The starting design was an antibody Fv, with a heavy chain (HC) and a light chain (LC), set against a loop-rich face of an AQJ64_40280 family protein from an unclassified Streptomyces. Every structure and every change in binding described here was computed, not measured.

Target sequence: MQVNVEWVDARVRLPHPGEPVAAATFGTWPHDFHDRSVAGEHYWLVRPMVFHDLYIPTTFQHRSDDDSHYHDCFVDSDGIIRYPPGGPGEDHITHWAALPFLPGLSVHVAGGPEAGAALRRAREATGLR

Starting design: VH: EVQLQQSGAELVKAGASVKLSCPASGLTSKNYNIHWVKQRPEQGLEWIGRIHFKNGYTKFDPKFQGKATITADTSSNTAYLQLSSLTSEDTAVYYCARLYLLGLNYWGQGTTLTVSS VL: DIQMTQSSSSFSVSLGDRVTITCKATEDISNRLAWYQQKPGSAPRLLISGASNLETGVPSRFSGSGSGKDYTLSITSLQTEDVATYYCQQKMRGLITFGGGTKLEIK

The two are predicted to dock like this:
Amino acid sequence: MQVNVEWVDARVRLPHPGEPVAAATFGTWPHDFHDRSVAGEHYWLVRPMVFHDLYIPTTFQHRSDDDSHYHDCFVDSDGIIRYPPGGPGEDHITHWAALPFLPGLSVHVAGGPEAGAALRRAREATGLR
Amino acid sequence: EVQLQQSGAELVKAGASVKLSCPASGLTSKNYNIHWVKQRPEQGLEWIGRIHFKNGYTKFDPKFQGKATITADTSSNTAYLQLSSLTSEDTAVYYCARLYLLGLNYWGQGTTLTVSS
Amino acid sequence: DIQMTQSSSSFSVSLGDRVTITCKATEDISNRLAWYQQKPGSAPRLLISGASNLETGVPSRFSGSGSGKDYTLSITSLQTEDVATYYCQQKMRGLITFGGGTKLEIK
């Protein structure tokens, strides 16, 4: 089974907040990179991340200062923050794609504080023991 | 306490450009966004765009792409709005504001721009 | 892009009234909604963020409610200082849109 993936340029359009996406960084290895077999070549690094309009790391949820929140960013399951192009750093999320689903299945996507409640509701609806 | 102290009123001829300033004080870090908002006489609020102060990342309402440029000078804690090819439609009060958590809770007093023929 | 509609451009009100101002989005904005008060000659003031979170220093007679596409600002027991124009505002996917505003006037 093969499925098509539509990559979206993050400079053009950002994903719906709260949904996991395949987040990609496109770049070029430096010509002086220590592994000469890849120096100067293009790379495409993909990881699951969630886009946030507002992200407050769990360790800061009880703080109200300027360094405790982030806007318009991608966050992975380890709490690593990445920005679209034009943001800080060189590891920008240049592209994103919706995560594929198994054919014929409906999937409820939940994360963060809502995950426990969503899972409980899903168990009740399906009759899982 | 955060304060946004905008530059004074401007009278500028049609066809020219103008650069409005938003010096900020009371900020303990540069990890935040400054937003620009337009209000024509007797009209509502229109969002122009924003800049992330530390990294220079900008985003604009599509209506203002090509009209507006937003920059920041981190050494002076000042954000700027530049408007090009001015017309009478650009006559307005221009506010700068800082987004904090879920809303724009710190606003400058506004700069009145008048575009003359 | 997301448009915000405030169905009434003005209300004539009396002191002590309960006033309700509504705001409708063209798509679900998941409580990413703020309310602002603006008096003539002044910058807007944030009243409510996250649809229902009252900002520090805002009188408790102000409250916000709603979900999905439909949001409401309520003022109980209207005071003289509440005569102003009120704007709603959404922020989704890095973009901000304001409603057209609702002006309160004393009868």

Numbering runs sequentially along each chain, with no antibody scheme, and binder residues are marked HC or LC. The third HC loop lay over the target's Leu54, His69 and His71, the second reached the target's stretch from Pro84 to Pro88, and the LC covered target Leu14, Pro15 and Pro17. Salt bridges joined HC Arg50 and LC Lys91 to target Asp72, HC Arg98 to target Asp66, and LC Arg32 to target Asp53.

Step 1 was HC Leu27Met/Tyr100Arg/Leu102Asp. HC Leu27 had no steady contact, HC Tyr100 packed on target His69 and hydrogen-bonded to the backbone of target Asp65, and HC Leu102 rested on target Leu54. Predicted binding was weaker, so the start remained the working design. The variant could not be placed with confidence. Putting a carboxylate against a leucine and removing an aromatic ring are both plausible costs, but the edits cannot be separated.

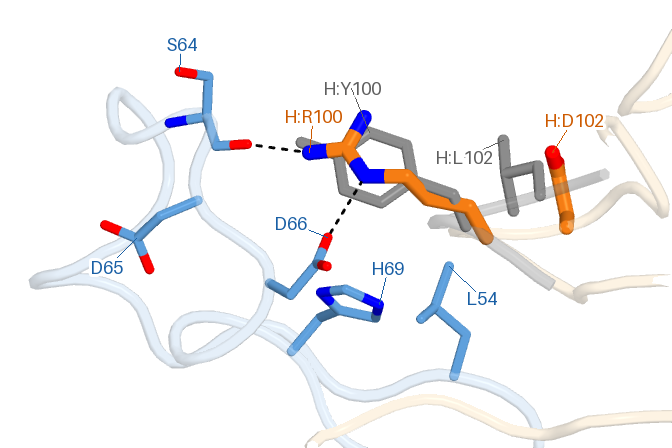
HC Tyr100Arg and Leu102Asp near target Leu54, Asp65 and His69, with old side chains in gray, new ones in orange and target residues in blue. The close-ups each come from a single predicted structure, whose polar contacts are dashed; some don't hold up in repeat predictions, and the text doesn't count them.

Step 2 tried HC Ile34Met alone, at a position with no steady target contact. Predicted binding was essentially unchanged, and the edit was not kept. The methionine did not reach the target either. Elsewhere, LC Ser30 gained a hydrogen bond to target His16, while HC Arg50 lost its salt bridge to target Asp72 and HC Tyr57 left target Pro84. These changes may have roughly cancelled.

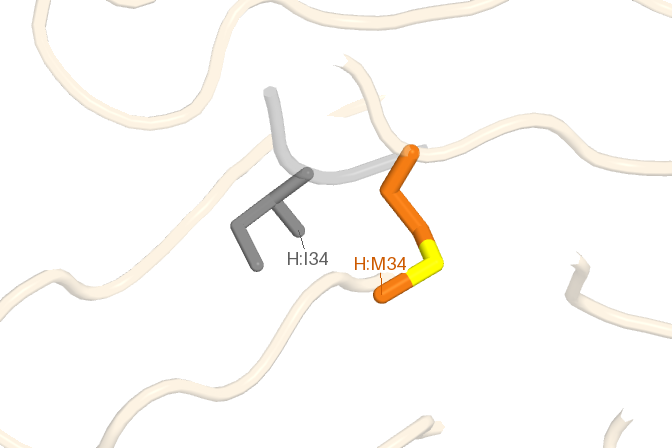
HC Ile34Met, with no target residue close enough to be drawn.

Step 3 combined HC Thr28Tyr with LC Lys91His/Arg93Asn. HC Thr28 only grazed target Asp66, and LC Lys91 paired with target Asp72. LC Arg93 lay on target Leu14 and Pro15, with its backbone bonded to target Asp53. The modelled interface deteriorated sharply, and the set was dropped. No reliable pose emerged. Histidine is mostly neutral and would replace a lysine's salt bridge poorly, while asparagine offers less packing surface than arginine, so either could have contributed.

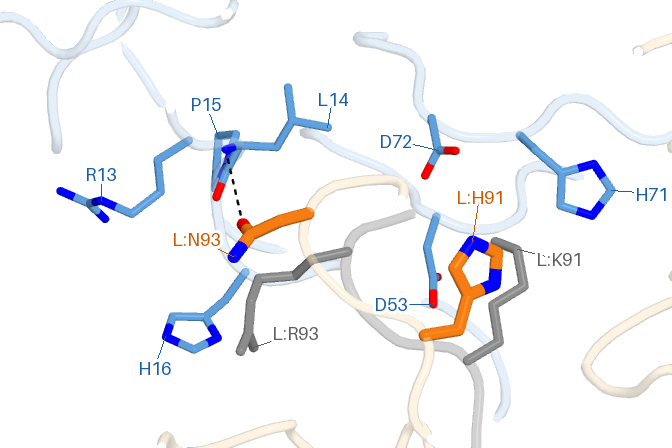
LC Arg93Asn and Lys91His beside target Leu14, Pro15, Asp53 and Asp72.

Step 4 brought in HC Tyr57Val/Asn105Asp and LC Ile96Met. Only HC Tyr57 had steady target contacts, packing on Pro84, Gly86 and Gly87. The set was expected to enhance affinity, and it became the working design. HC Val57 kept the two glycines, and the other new residues stayed off the target. New hydrogen bonds ran from the backbones of HC Asn31 and Tyr100 to target His69, and from LC Ser30 to target His16. The gain may reflect better seating of the loops, though the edited residues' own contacts do not explain it and none can take sole credit.

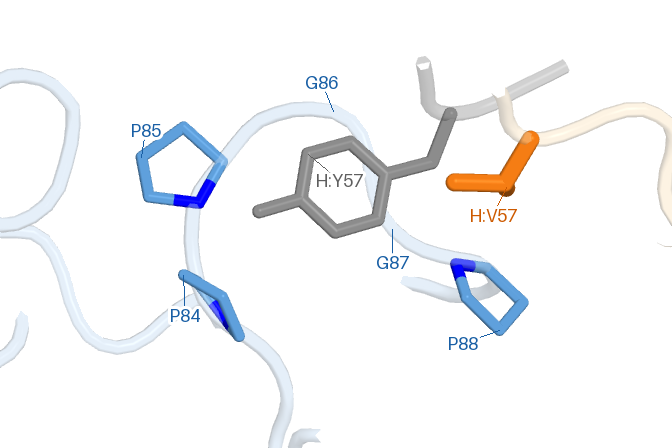
HC Tyr57Val against the target loop from Pro84 to Pro88.

Step 5 was HC Asn31Thr/Leu101Trp. HC Asn31 packed on target Asp65 and His69 and hydrogen-bonded to their backbones. HC Leu101 packed on target Leu54 and His69, with a backbone bond to target His71. Predicted binding was far weaker, and neither edit was retained. The model gave no dependable placement. Threonine lacks asparagine's amide, and tryptophan may be too large for the leucine's space, but either or both could be responsible.

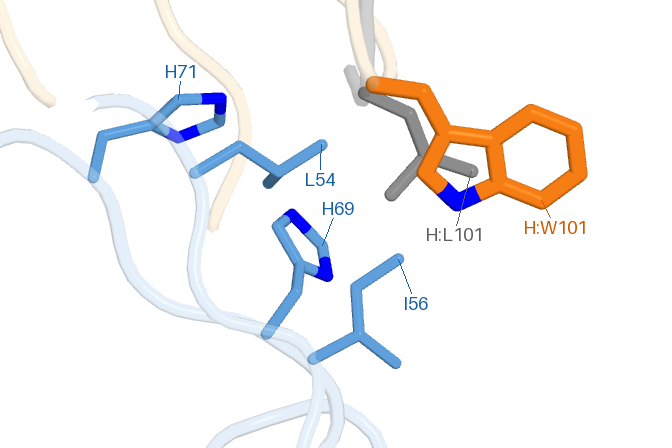
HC Leu101Trp near target Leu54, His69 and His71, with the variant laid onto the earlier design's pose.

In step 6, HC Ser29Ala removed a hydroxyl from a residue that hydrogen-bonded to target Asp65 in the working design. This was expected to reduce affinity greatly, and the serine stayed. The alanine packed on target Asp66 instead. HC Tyr100 lost its backbone bond to target His69 and gained a bond to the backbone of target Ser64, while LC Ser30 gave up target His16 and LC Arg93 came to rest on it. The hydroxyl probably helped hold the binder in register on the acidic loop, which a methyl group cannot do in the same way.

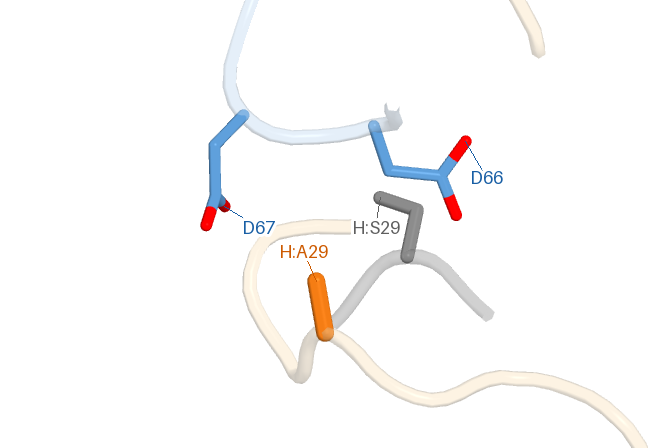
HC Ser29Ala near target Asp66 and Asp67, with the old binder laid onto the new pose.

Step 7 tested HC Asn31Tyr, replacing the residue that bonded to and packed on target Asp65 and His69. The modelled interface deteriorated badly, so the working design stood. The variant's position on the target was uncertain. Together with the threonine in step 5, this suggests that the site needs a compact amide, able to both donate and accept hydrogen bonds close to the target backbone.

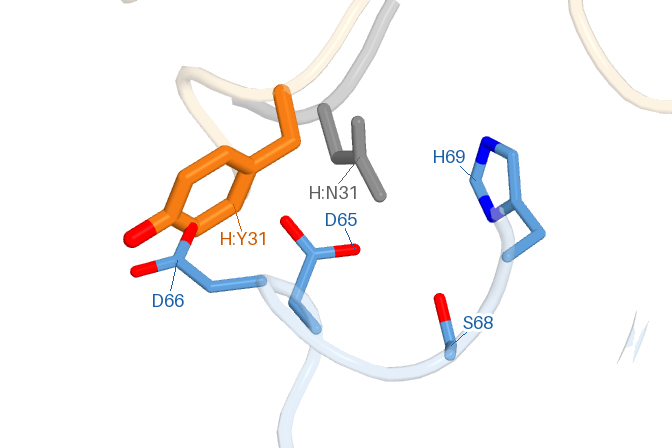
HC Asn31Tyr near target Asp65, Ser68 and His69, with the variant laid onto the earlier design's pose.

Step 8 made the single edit LC Lys91Tyr, at the lysine paired with target Asp72. Much weaker binding was predicted, and the edit was discarded. No convincing complex was found. Loss of the charge pair is the likeliest cause, perhaps worsened by the ring's bulk, and that reading also fits the histidine in step 3.

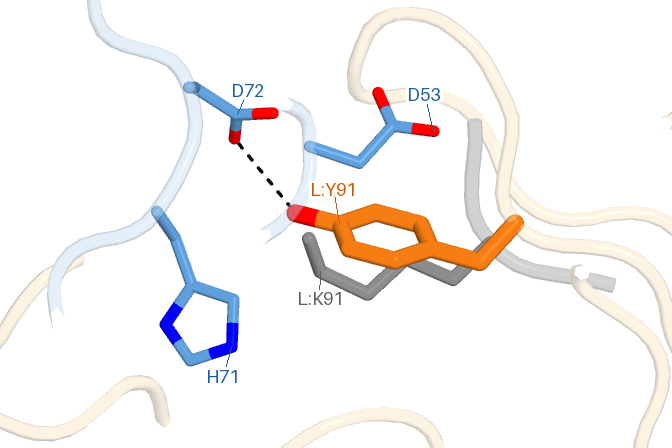
LC Lys91Tyr beside target Asp53, His71 and Asp72.

Step 9 returned to HC Ile34Met, now on the step 4 background, where the isoleucine still had no steady target contact. Predicted binding was stronger, and the edit joined the working design. HC Met34 remained off the target, but nearby HC Asn31 gained a hydrogen bond to target Ser68. The methionine may have adjusted the loop from underneath. Since the same edit made no real difference in step 2, any benefit seems to depend on the surrounding sequence.

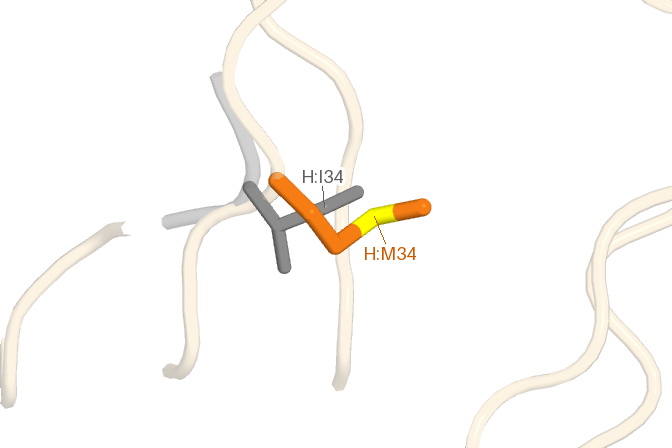
HC Ile34Met on the step 4 background, with no target residue near enough to show.

Step 10 combined HC Leu101Asn with LC Ser30His/Arg32Phe. HC Leu101 sat on target Leu54 and His69 and bonded through its backbone to target His71. LC Ser30 bonded to target His16, and LC Arg32 packed on target Pro17 while pairing with target Asp53. The combination was expected to reduce affinity severely and was set aside. It yielded no trustworthy pose. A greasy contact had been made polar and a salt bridge had lost its positive partner, so there was more than one candidate cause.

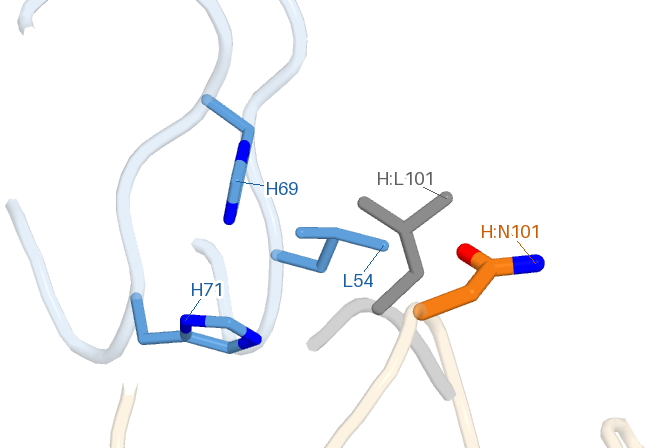
HC Leu101Asn near target Leu54, His69 and His71, with the variant laid onto the earlier design's pose.

Step 11 was LC Met92Phe/Gly94Lys. LC Met92 packed on target Pro17, and the backbone of LC Gly94 bonded to target Asp72. Predicted binding fell a long way, and both edits were left behind. The binding mode could not be resolved. Glycine permits backbone shapes and close approaches that lysine does not, and a rigid ring may have fitted poorly at LC 92, but neither explanation was tested alone.

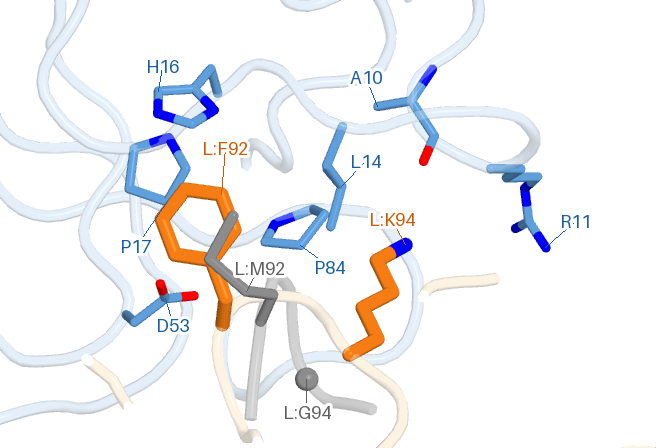
LC Met92Phe and Gly94Lys near target Pro17, Asp53 and Pro84, with the variant laid onto the earlier design's pose.

Step 12 tried LC Arg32Lys, at the arginine that lay on target Pro17 and paired with target Asp53. The modelled interface deteriorated steeply, and the arginine was kept. The variant had no well-defined pose. Positive charge alone was apparently insufficient. Arginine's flat guanidinium reaches farther and can engage both carboxylate oxygens, features missing from lysine and from the phenylalanine in step 10.

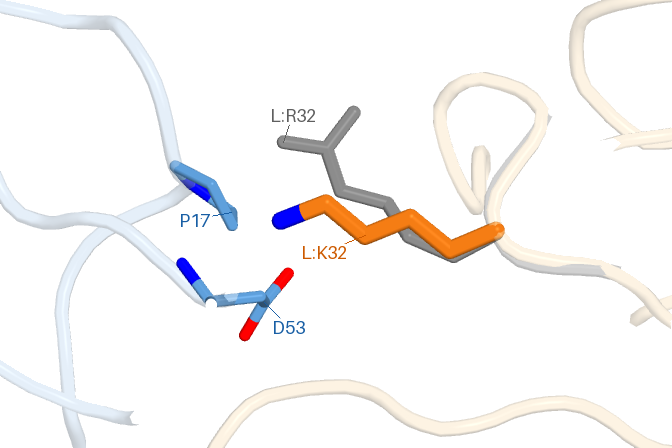
LC Arg32Lys beside target Pro17 and Asp53, with the variant laid onto the earlier design's pose.

Step 13 paired HC Val57Trp with LC Met92Ile. HC Val57 by then touched target Gly87 and Pro88, and LC Met92 touched target Pro17. Stronger binding was predicted, and both edits entered the working design. The pose shifted, with HC Trp57 spreading across target Asp72, Tyr83, Pro84, Gly86, Gly87 and Pro88, and LC Ile92 covering target His16 as well as Pro17. LC Asp28 traded its packing on target His16 for a backbone hydrogen bond. LC Arg93 left target Phe51, packed on target Pro15 and bonded to the backbone of target Leu14, while LC Arg32 came off target Pro17.

Prolines and glycines present a surface that suits a broad, flat indole, which may explain the gain, although the isoleucine could share the credit. The earlier improvement with valine in place of tyrosine came with other edits, so it need not mean that this position preferred a small residue.

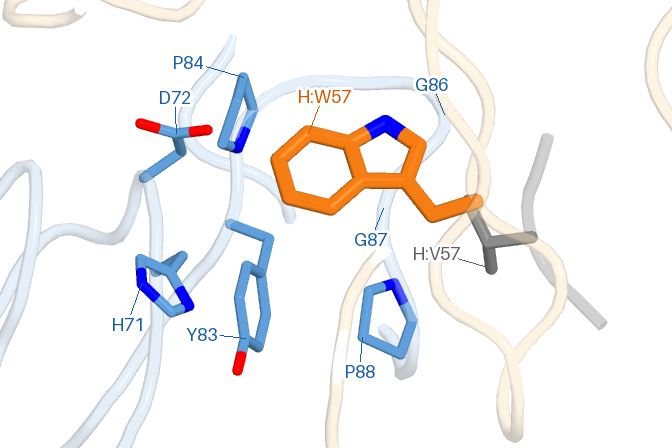
HC Val57Trp against target Asp72, Tyr83, Pro84, Gly86, Gly87 and Pro88.

Step 14 was HC Lys30Arg/Trp57Asp with LC Asp28Ala. HC Lys30 and LC Asp28 bonded through their backbones to target Asp65 and His16, respectively, and HC Trp57 covered target Asp72 and the proline-rich loop. These edits were expected to reduce affinity heavily and were not adopted. The model could not settle on a placement. Backbone bonds can in principle survive a side-chain swap, so suspicion falls mainly, without proof, on HC Asp57, which removed the indole and put a negative charge near target Asp72.

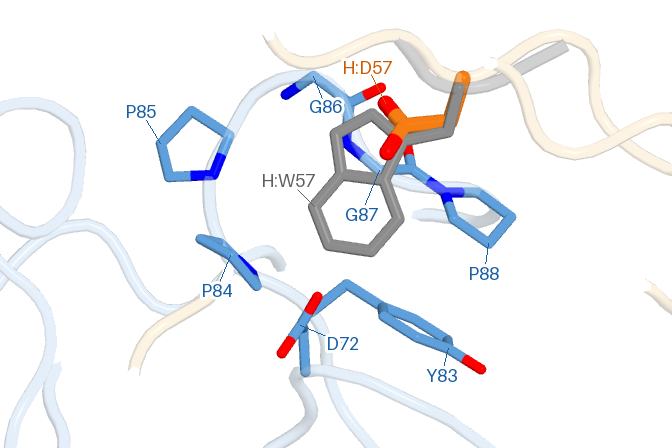
HC Trp57Asp near target Asp72, Tyr83 and Pro84 to Pro88, with the variant laid onto the earlier design's pose.

Step 15 tried LC Ile92Phe/Arg93Tyr. LC Ile92 packed on target His16 and Pro17. LC Arg93 packed on target Leu14 and Pro15 and bonded to the backbone of that leucine, while sitting near the like charge of target Arg13. Predicted binding was much weaker, and the working design was unchanged. LC Phe92 kept the isoleucine's partners, and LC Tyr93 lay on target Pro15, His16 and Pro17 but no longer held target Leu14. HC Leu99 gained packing on target His71, whereas HC Lys30 lost its bond to target Asp65 and HC Asn31 lost its bond to target Ser68 and its packing on target His69. The two rings may have unseated the binder enough to outweigh any relief of charge repulsion.

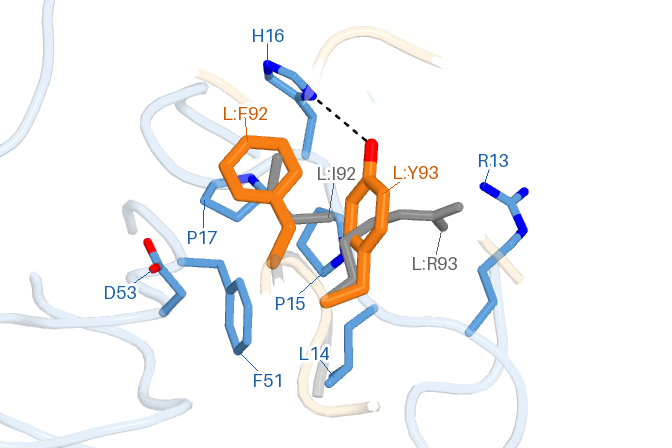
LC Arg93Tyr and Ile92Phe beside target Arg13 to Pro17, Phe51 and Asp53.

The best design overall was the one from step 13, which differed from the start by HC Ile34Met/Tyr57Trp/Asn105Asp and LC Met92Ile/Ile96Met. Its predicted binding was far stronger than the start's, and its interface was modelled with confidence.

Final design: VH: EVQLQQSGAELVKAGASVKLSCPASGLTSKNYNMHWVKQRPEQGLEWIGRIHFKNGWTKFDPKFQGKATITADTSSNTAYLQLSSLTSEDTAVYYCARLYLLGLDYWGQGTTLTVSS VL: DIQMTQSSSSFSVSLGDRVTITCKATEDISNRLAWYQQKPGSAPRLLISGASNLETGVPSRFSGSGSGKDYTLSITSLQTEDVATYYCQQKIRGLMTFGGGTKLEIK

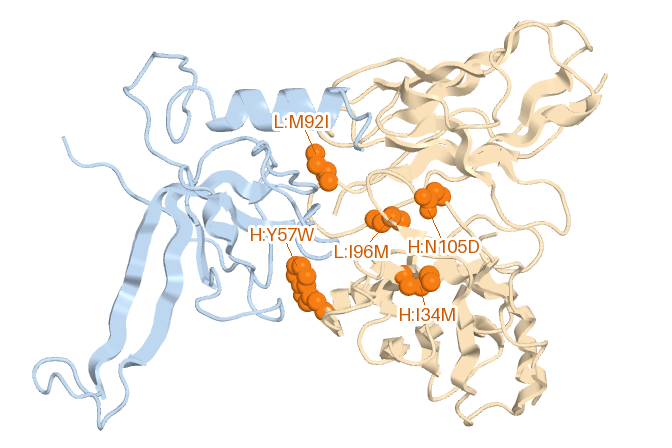
The whole final complex, with the target in pale blue, the binder in pale orange and side chains that differ from the start as orange spheres.

For this target, the predictions favor positive partners for its aspartates and small polar residues along its loop from Asp65 to His69. Single edits gave the clearest support for arginine at LC 32 facing target Asp53, lysine at LC 91 facing target Asp72, serine at HC 29 and asparagine at HC 31. HC Arg50 and Lys54 also formed salt bridges in the final model, with target Asp72 and Asp66, but were never varied.

With less certainty, because the edits came in groups, the predictions favor shape-matched packing around those anchors. That means tryptophan at HC 57 on the target's proline-rich loop, tyrosine at HC 100 and leucines at HC 101 and 102 over target His69 and Leu54, and isoleucine and arginine at LC 92 and 93 along target Leu14 to Pro17. They argue against removing the anchors, even by swapping arginine for lysine, and more tentatively against acids at HC 57 or 102, a polar or bulky residue at HC 101, and larger rings or a lost glycine at LC 92 to 94.